# Designing a nanobody against an XRE family regulator

Our starting design is a nanobody that rests all three CDR loops on a largely helical surface of an XRE family transcriptional regulator from Sphingomonadales. Every structure and outcome we discuss is a computed prediction, with no experiment behind it.

The target: MSGSRTITRDDDRLDNVHPGSILREDFLIGGEIPVEEVVEGAGIASERIEAILAEQAPVDANIDLRLARYFGISEGFFLGLQIDFDLEEERRAHGDELARIVTRAA

The starting nanobody: QVQLVETGGGLVQPGGSLKLSCAASGSSFRLFNSGWYRQAPGKQRELVATMTIIGKTKSEDSVKGRFTISRDNAKNTVYLQMNSLKPEDTAVYYCNARIYTRRRVNYWGQGTQVTVSS

Predicted starting complex, target first:
């Protein structure tokens, strides 16, 4: 397929993708939504949402459910992004250790 | 691997209507922002309409009120309803989408020709 290339096409940084970057770039900036509206509308304390936007705190279940209701998206959307982030961080930090684990024989 | 395929183009008389479709297919992806662009002969590709992941839309002034972007999340398909078509709308129409597969990547479709002539 001449129009798509998945192994070499990368418009983003090679850095891991934190859920906060997606919330910031694709929801707030892209949607032209000020963070204050999320604080009021989703009932998330300003310091909690700011820490996530700064990529300094994880999304937990409480925040996922509030954002899902507020933005009208599927429950688990942001938790799924968090899972992707956490697994990749772990692979980067402990890859050699993980590689030594032998799969249990079936 | 994600693939975007546009359909629905064709020849139509001025004042007519067409509905373009852009189907995203692949495994383990989420469709983020999407949009339609067009390129007339001898001109640069230009934005027509966009939709964010939360459904917020924007459109170029020249098509405002005539073209409507929409999306069916269950089908991973983005549409462009084009009404009151004019000869100046003649162009190849391209779908673009920002898609997440653990990285955010922009994809383009192959394009579909729209020709408005009497």

Numbering runs sequentially along each chain, without an antibody scheme. The nanobody's R30, F32, I53 and I54 cover a hydrophobic patch formed by target I22, F27, I33, F71 and F77. Around it, K56 and K58 pair with target E32, R98 with target D26, and R104 with target E25 and D26. In CDR3, Y100 lies against target I22 and L81 and hydrogen-bonds to target D84. Each variant is built from and compared with the best design so far, which we call the reference.

1. We begin with N33G in CDR1 and N106D in CDR3, and the variant ranks worse. Position 33 loses its faint contact with target D26, while D106 only grazes target T8. The pose shifts, and Y100 and R104 lose their hydrogen bonds to target D84 and S21, respectively. Glycine may loosen CDR1, but this pair cannot tell us which substitution is responsible.

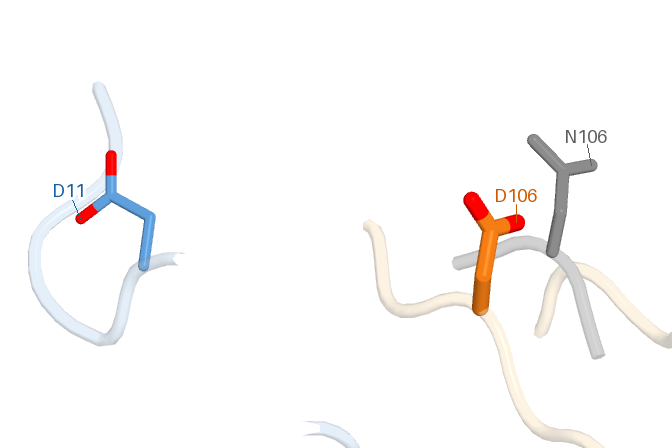
N106D is shown near target D11, with the old side chain in gray, the new one in orange and the target in blue. In every panel, a dashed line is a polar contact in that particular model; only those that persist from model to model count as bonds in the text.

2. With T52A and K56F in CDR2 and V105Y in CDR3, the modelled interface improves. A52 settles against target G30, which threonine only brushed. F56 trades a salt bridge with target E32 for packing across target G31 and E32, and Y105 just reaches target D11. R103 also gains a salt bridge to target E88. Glycines leave backbone exposed, which plausibly suits a methyl group or flat ring, though no single substitution can take the credit. All three enter the reference.

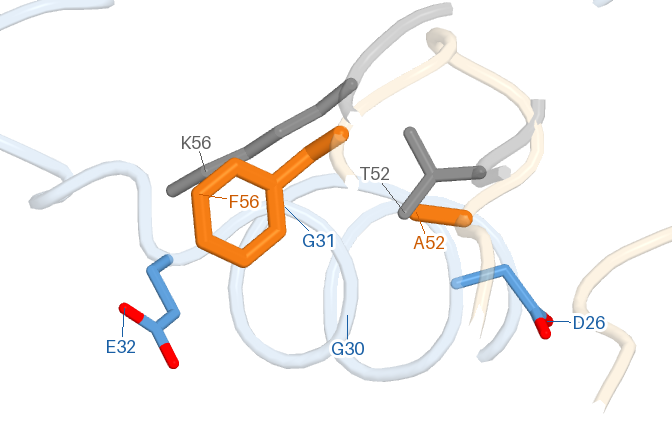
K56F and T52A appear beside target D26, G30, G31 and E32.

3. F32L, in CDR1, comes out ahead in the prediction and is carried forward. Phenylalanine touches target I22, D26 and F77, whereas leucine here keeps only D26, and R104 picks up target V17. A smaller, flexible hydrophobic side chain may let neighboring loops settle, but the contacts alone do not explain the gain.

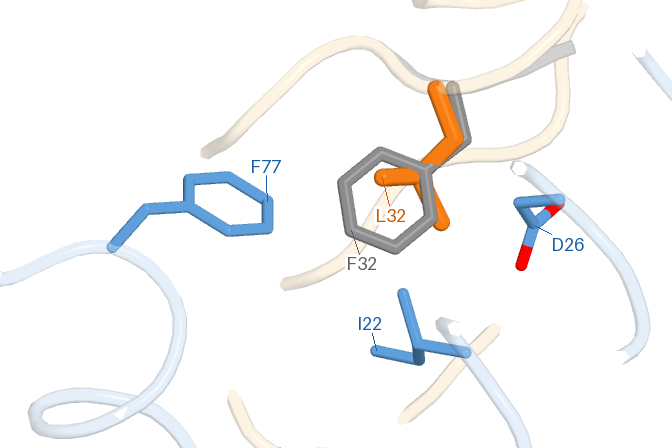
F32L is drawn with target I22, D26 and F77.

4. Next door, N33Y ranks about the same, so we keep asparagine. N33 rests against target D26, while tyrosine finds no lasting partner, and R98 loses a salt bridge to target E25. Apparently neither contact is essential.

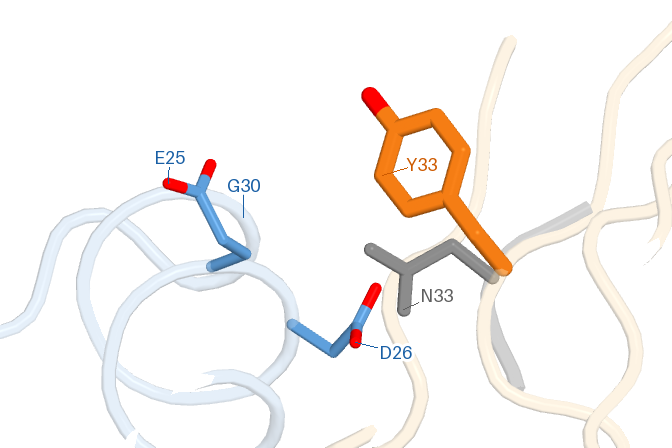
Here we see N33Y with target E25, D26 and G30.

5. Y105N in CDR3 leaves the prediction essentially unchanged, and tyrosine stays. Its contact with target I7 disappears and asparagine makes no replacement, which suggests that this contact contributes little.

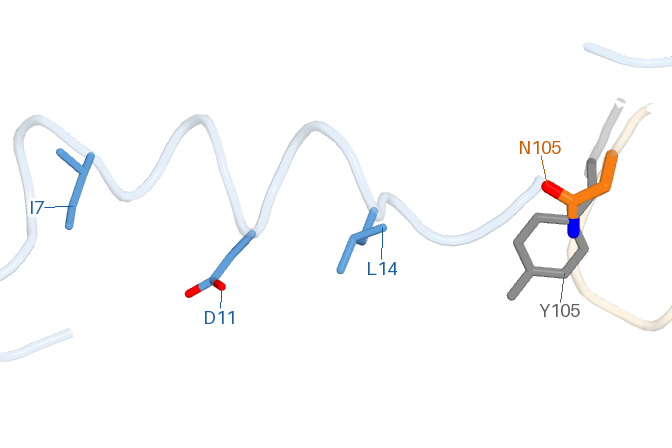
Y105N is shown alongside target I7, D11 and L14.

6. For A52Q in CDR2, the predicted effect is negative. Glutamine meets target G30 just as alanine does, but the pose moves, separating N33 from target D26 and R104 from target V17. There is probably little room for a longer side chain so close to the target's backbone.

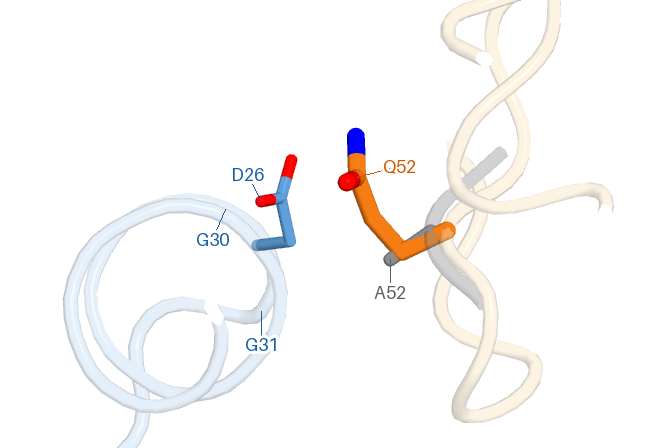
A52Q appears with target D26, G30 and G31.

7. At the same position, A52H comes out behind in the prediction. Histidine keeps the contact with target G30, adds G31, and hydrogen-bonds to the backbone of target D26 and G31. Its neighbors pay, however: N33, I54 and F56 lose contacts with target D26, G31 and E32, respectively. Bulk again seems to cost more than it brings, and alanine remains.

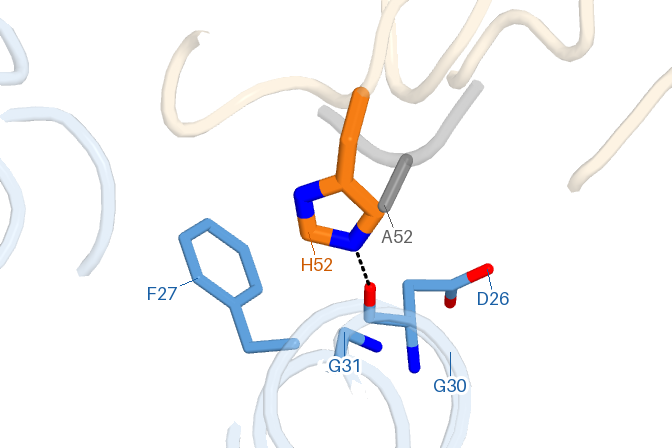
Target D26, F27, G30 and G31 are drawn around A52H.

8. With Y100W in CDR3, the modelled interface deteriorates. Tryptophan reproduces tyrosine's packing against target V17, L81 and D84, and even the hydrogen bond to D84. Yet the nanobody shifts, and R102 loses both its packing and its salt bridge with that aspartate. The larger ring may disturb how the two binder residues share it.

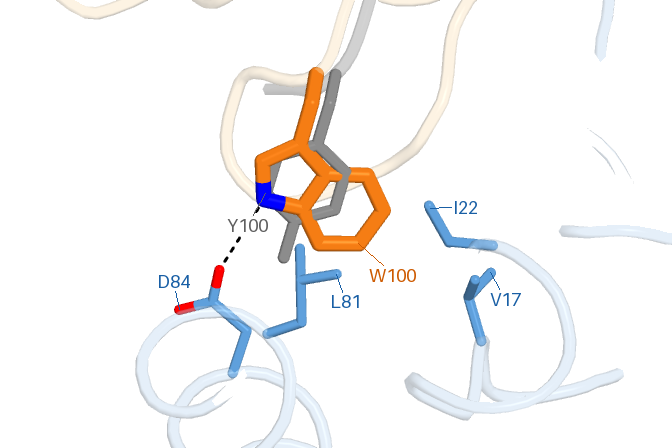
Y100W is shown among target V17, I22, L81 and D84.

9. L31I in CDR1 ranks better and becomes the reference. Neither side chain holds a steady contact with the target, and elsewhere N33 and R104 lose contacts, so the interface offers no direct explanation. One possibility is that isoleucine, branched next to the backbone, favors a useful loop shape.

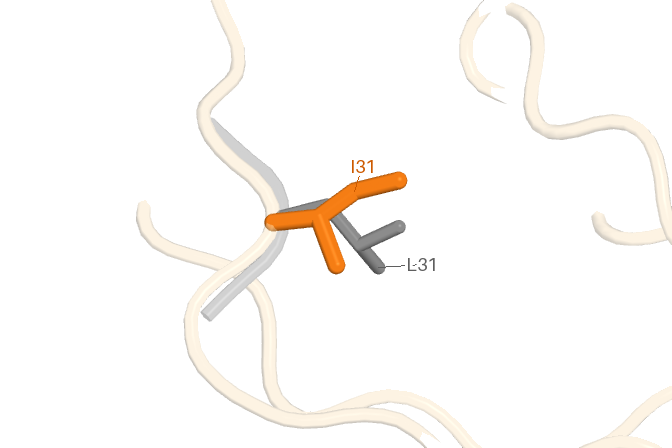
L31I is shown with no target residue close enough to draw.

10. The predicted effect of I53M in CDR2 is negative. Both side chains lie against target F27 and F77, so their partners do not account for the difference. Compact isoleucine may simply fit these rings better than the more flexible methionine.

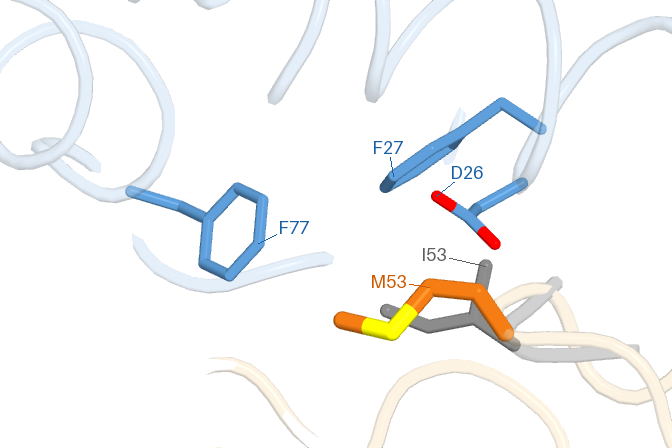
I53M appears beside target D26, F27 and F77.

11. N106D, now on its own, comes out level with the reference and is not kept. Neither residue engages the target steadily. This makes N33G the likelier cause of the first variant's setback, although the surrounding sequence has since changed.

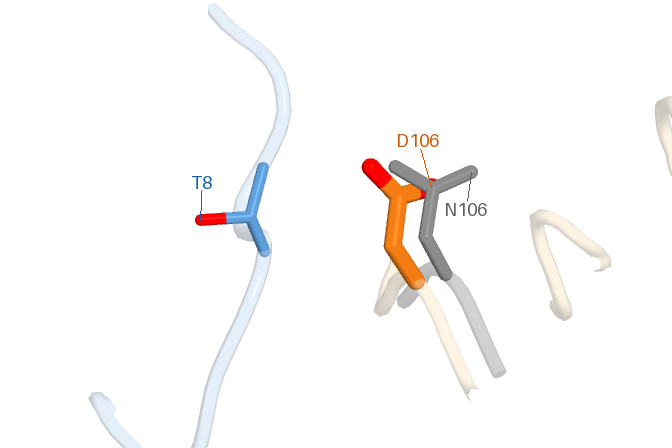
N106D is drawn with target T8.

12. R103G in CDR3 makes no appreciable difference to the ranking, so arginine stays. Glycine, which only skims target V17, gives up the salt bridge to target E88 but also removes a positive charge near target R92. The lost attraction and relieved repulsion may roughly cancel.

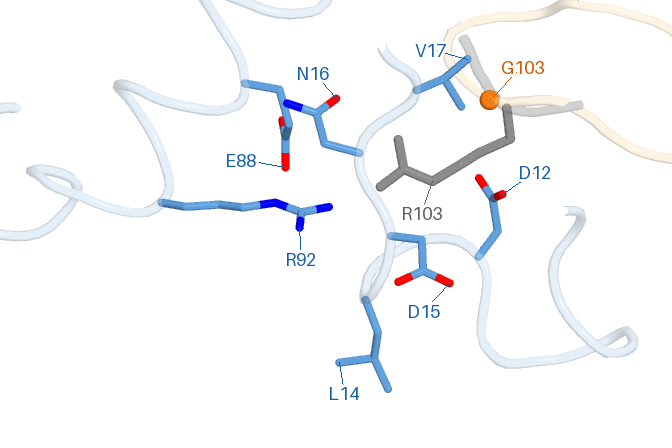
R103G is shown with nearby target residues, including V17, E88 and R92.

13. Combining R30I in CDR1 with R104V in CDR3, we see the modelled interface improve, and both are carried forward. I30 keeps arginine's contact with target F77. R104 had hydrogen bonds to target S21, packing against target S21 and I22, and salt bridges to target E25 and D26; valine simply rests on target V17. Polar contacts must repay the cost of shedding water, so compact hydrophobic groups may be the better bargain, though we cannot separate the two substitutions.

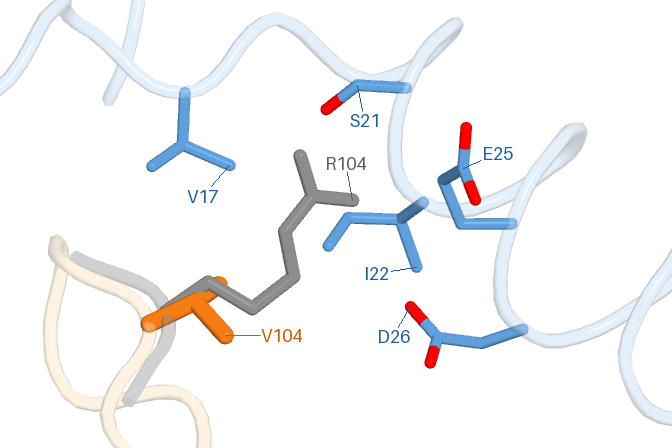
R104V appears with target V17, S21, I22, E25 and D26.

14. L32R in CDR1 ranks far worse. In the current reference, leucine sits against target I22 and D26. With arginine, the nanobody cannot be placed reliably, so we have no new contacts to interpret. Despite the nearby aspartate, a long charged side chain probably suits this partly hydrophobic site poorly.

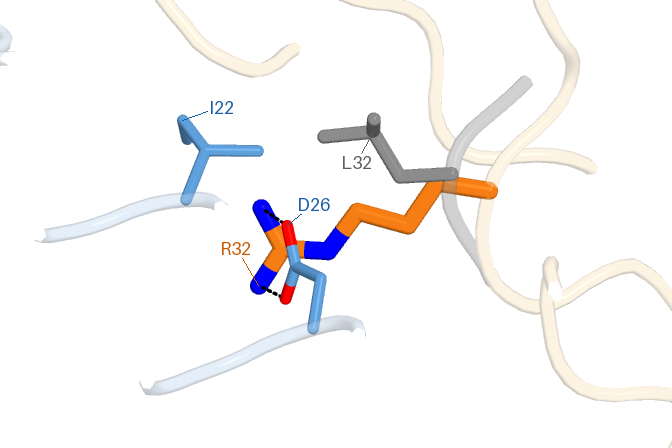
L32R is drawn next to target I22 and D26.

15. For K58R in CDR2, the predicted effect is neutral, and we retain lysine. Both residues form a salt bridge with target E32, so either positive group appears to serve.

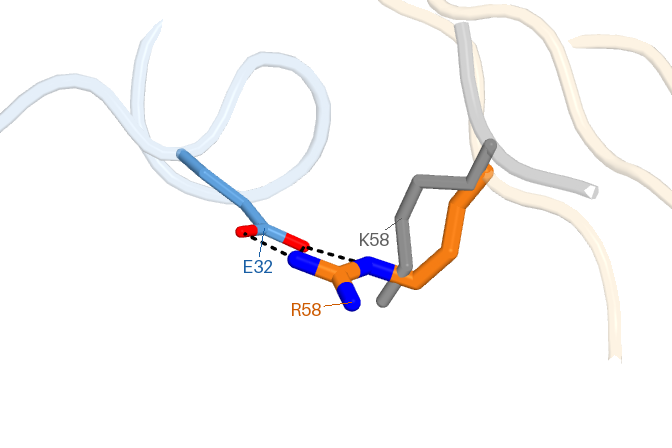
K58R is shown with target E32.

16. Together, Y100R and Y105W in CDR3 come out behind in the prediction. R100 keeps target L81 and forms a salt bridge with target D84, but loses target V17, while R102 lets go of that same aspartate. W105 keeps target L14 and exchanges target R5 for I7. The arginines may compete for one acid, although the tryptophan could also contribute.

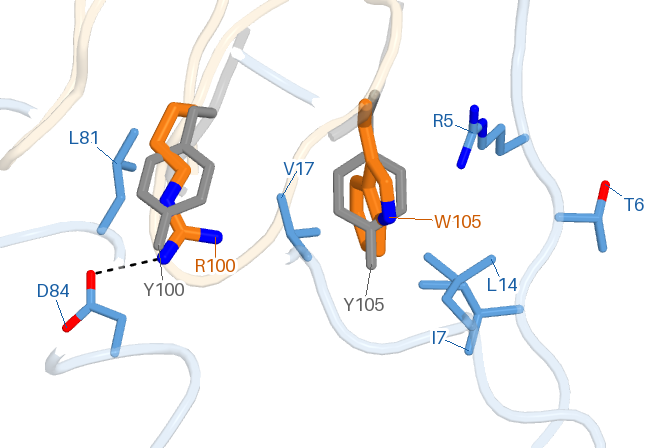
Y105W and Y100R appear with target residues including R5, I7, L14, V17, L81 and D84.

17. With Y100F, the modelled interface deteriorates. The ring still lies against target V17, L81 and D84, but the hydrogen bond leaves with the hydroxyl. R102 and R103 also lose their salt bridges to target D84 and E88. All three replacements of Y100 coincide with R102 losing its partner, suggesting that tyrosine's size and hydroxyl together help organize this loop.

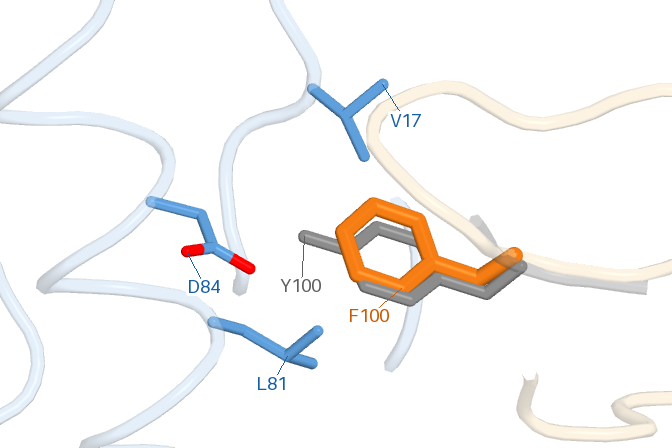
Y100F is drawn beside target V17, L81 and D84.

18. L32K in CDR1 with I54L in CDR2 falls far behind in the prediction. Lysine loses leucine's contacts with target I22 and D26 and finds no stable alternative. L54 keeps target F27 and F71 but loses G31 and I33, and the whole pose shifts. The result echoes L32R and hints that positive charge is unwelcome at 32, though I54L may share the blame.

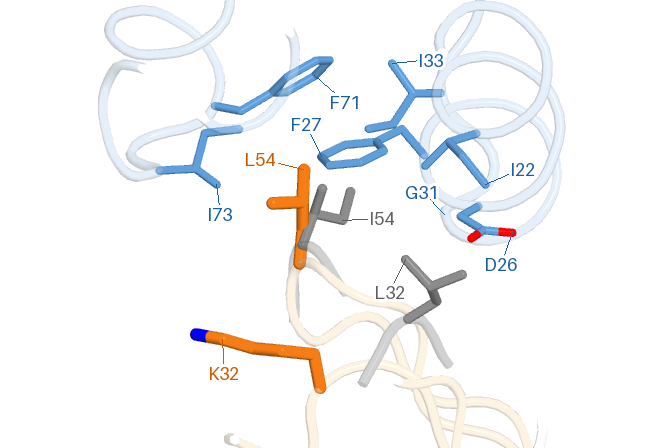
I54L and L32K are shown with target residues including I22, D26, F27, G31, I33 and F71.

The best design overall is therefore variant 13, carrying R30I, L31I, F32L, T52A, K56F, R104V and V105Y. It ranks far better than the start, and its interface is predicted with confidence.

Its sequence: QVQLVETGGGLVQPGGSLKLSCAASGSSFIILNSGWYRQAPGKQRELVATMAIIGFTKSEDSVKGRFTISRDNAKNTVYLQMNSLKPEDTAVYYCNARIYTRRVYNYWGQGTQVTVSS

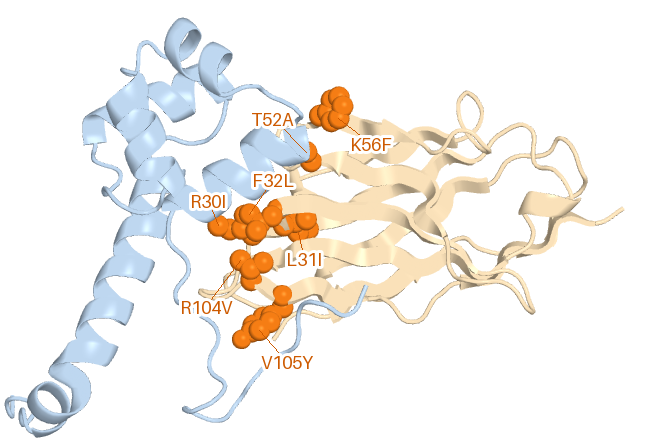
The whole final complex shows the target in pale blue and the nanobody in pale orange, with side chains that differ from the start as orange spheres.

So what does this target want from a binder? The predictions favor compact hydrophobic side chains over its central patch: binder L32 against target I22 and D26, I53 against target F27 and F77, and I54 against target F27, I33 and F71. Beside target G30, they favor a small residue at 52, and within CDR1, isoleucine at 31. Binder I30, F56 and V104 fit the hydrophobic pattern, although each arrives in a combination.

Around that center, the predictions favor tyrosine at 100, sharing target D84 with binder R102. Positive residues at 58 and 98 meet target E32 and D26 in the best design, while positions 103, 105 and 106 tolerate the single substitutions tried. The predictions argue against positive charge at 32, bulk at 52, methionine at 53, replacing Y100 and, less certainly, glycine at 33. An added hydrogen bond or salt bridge is best judged by what happens to the contacts around it.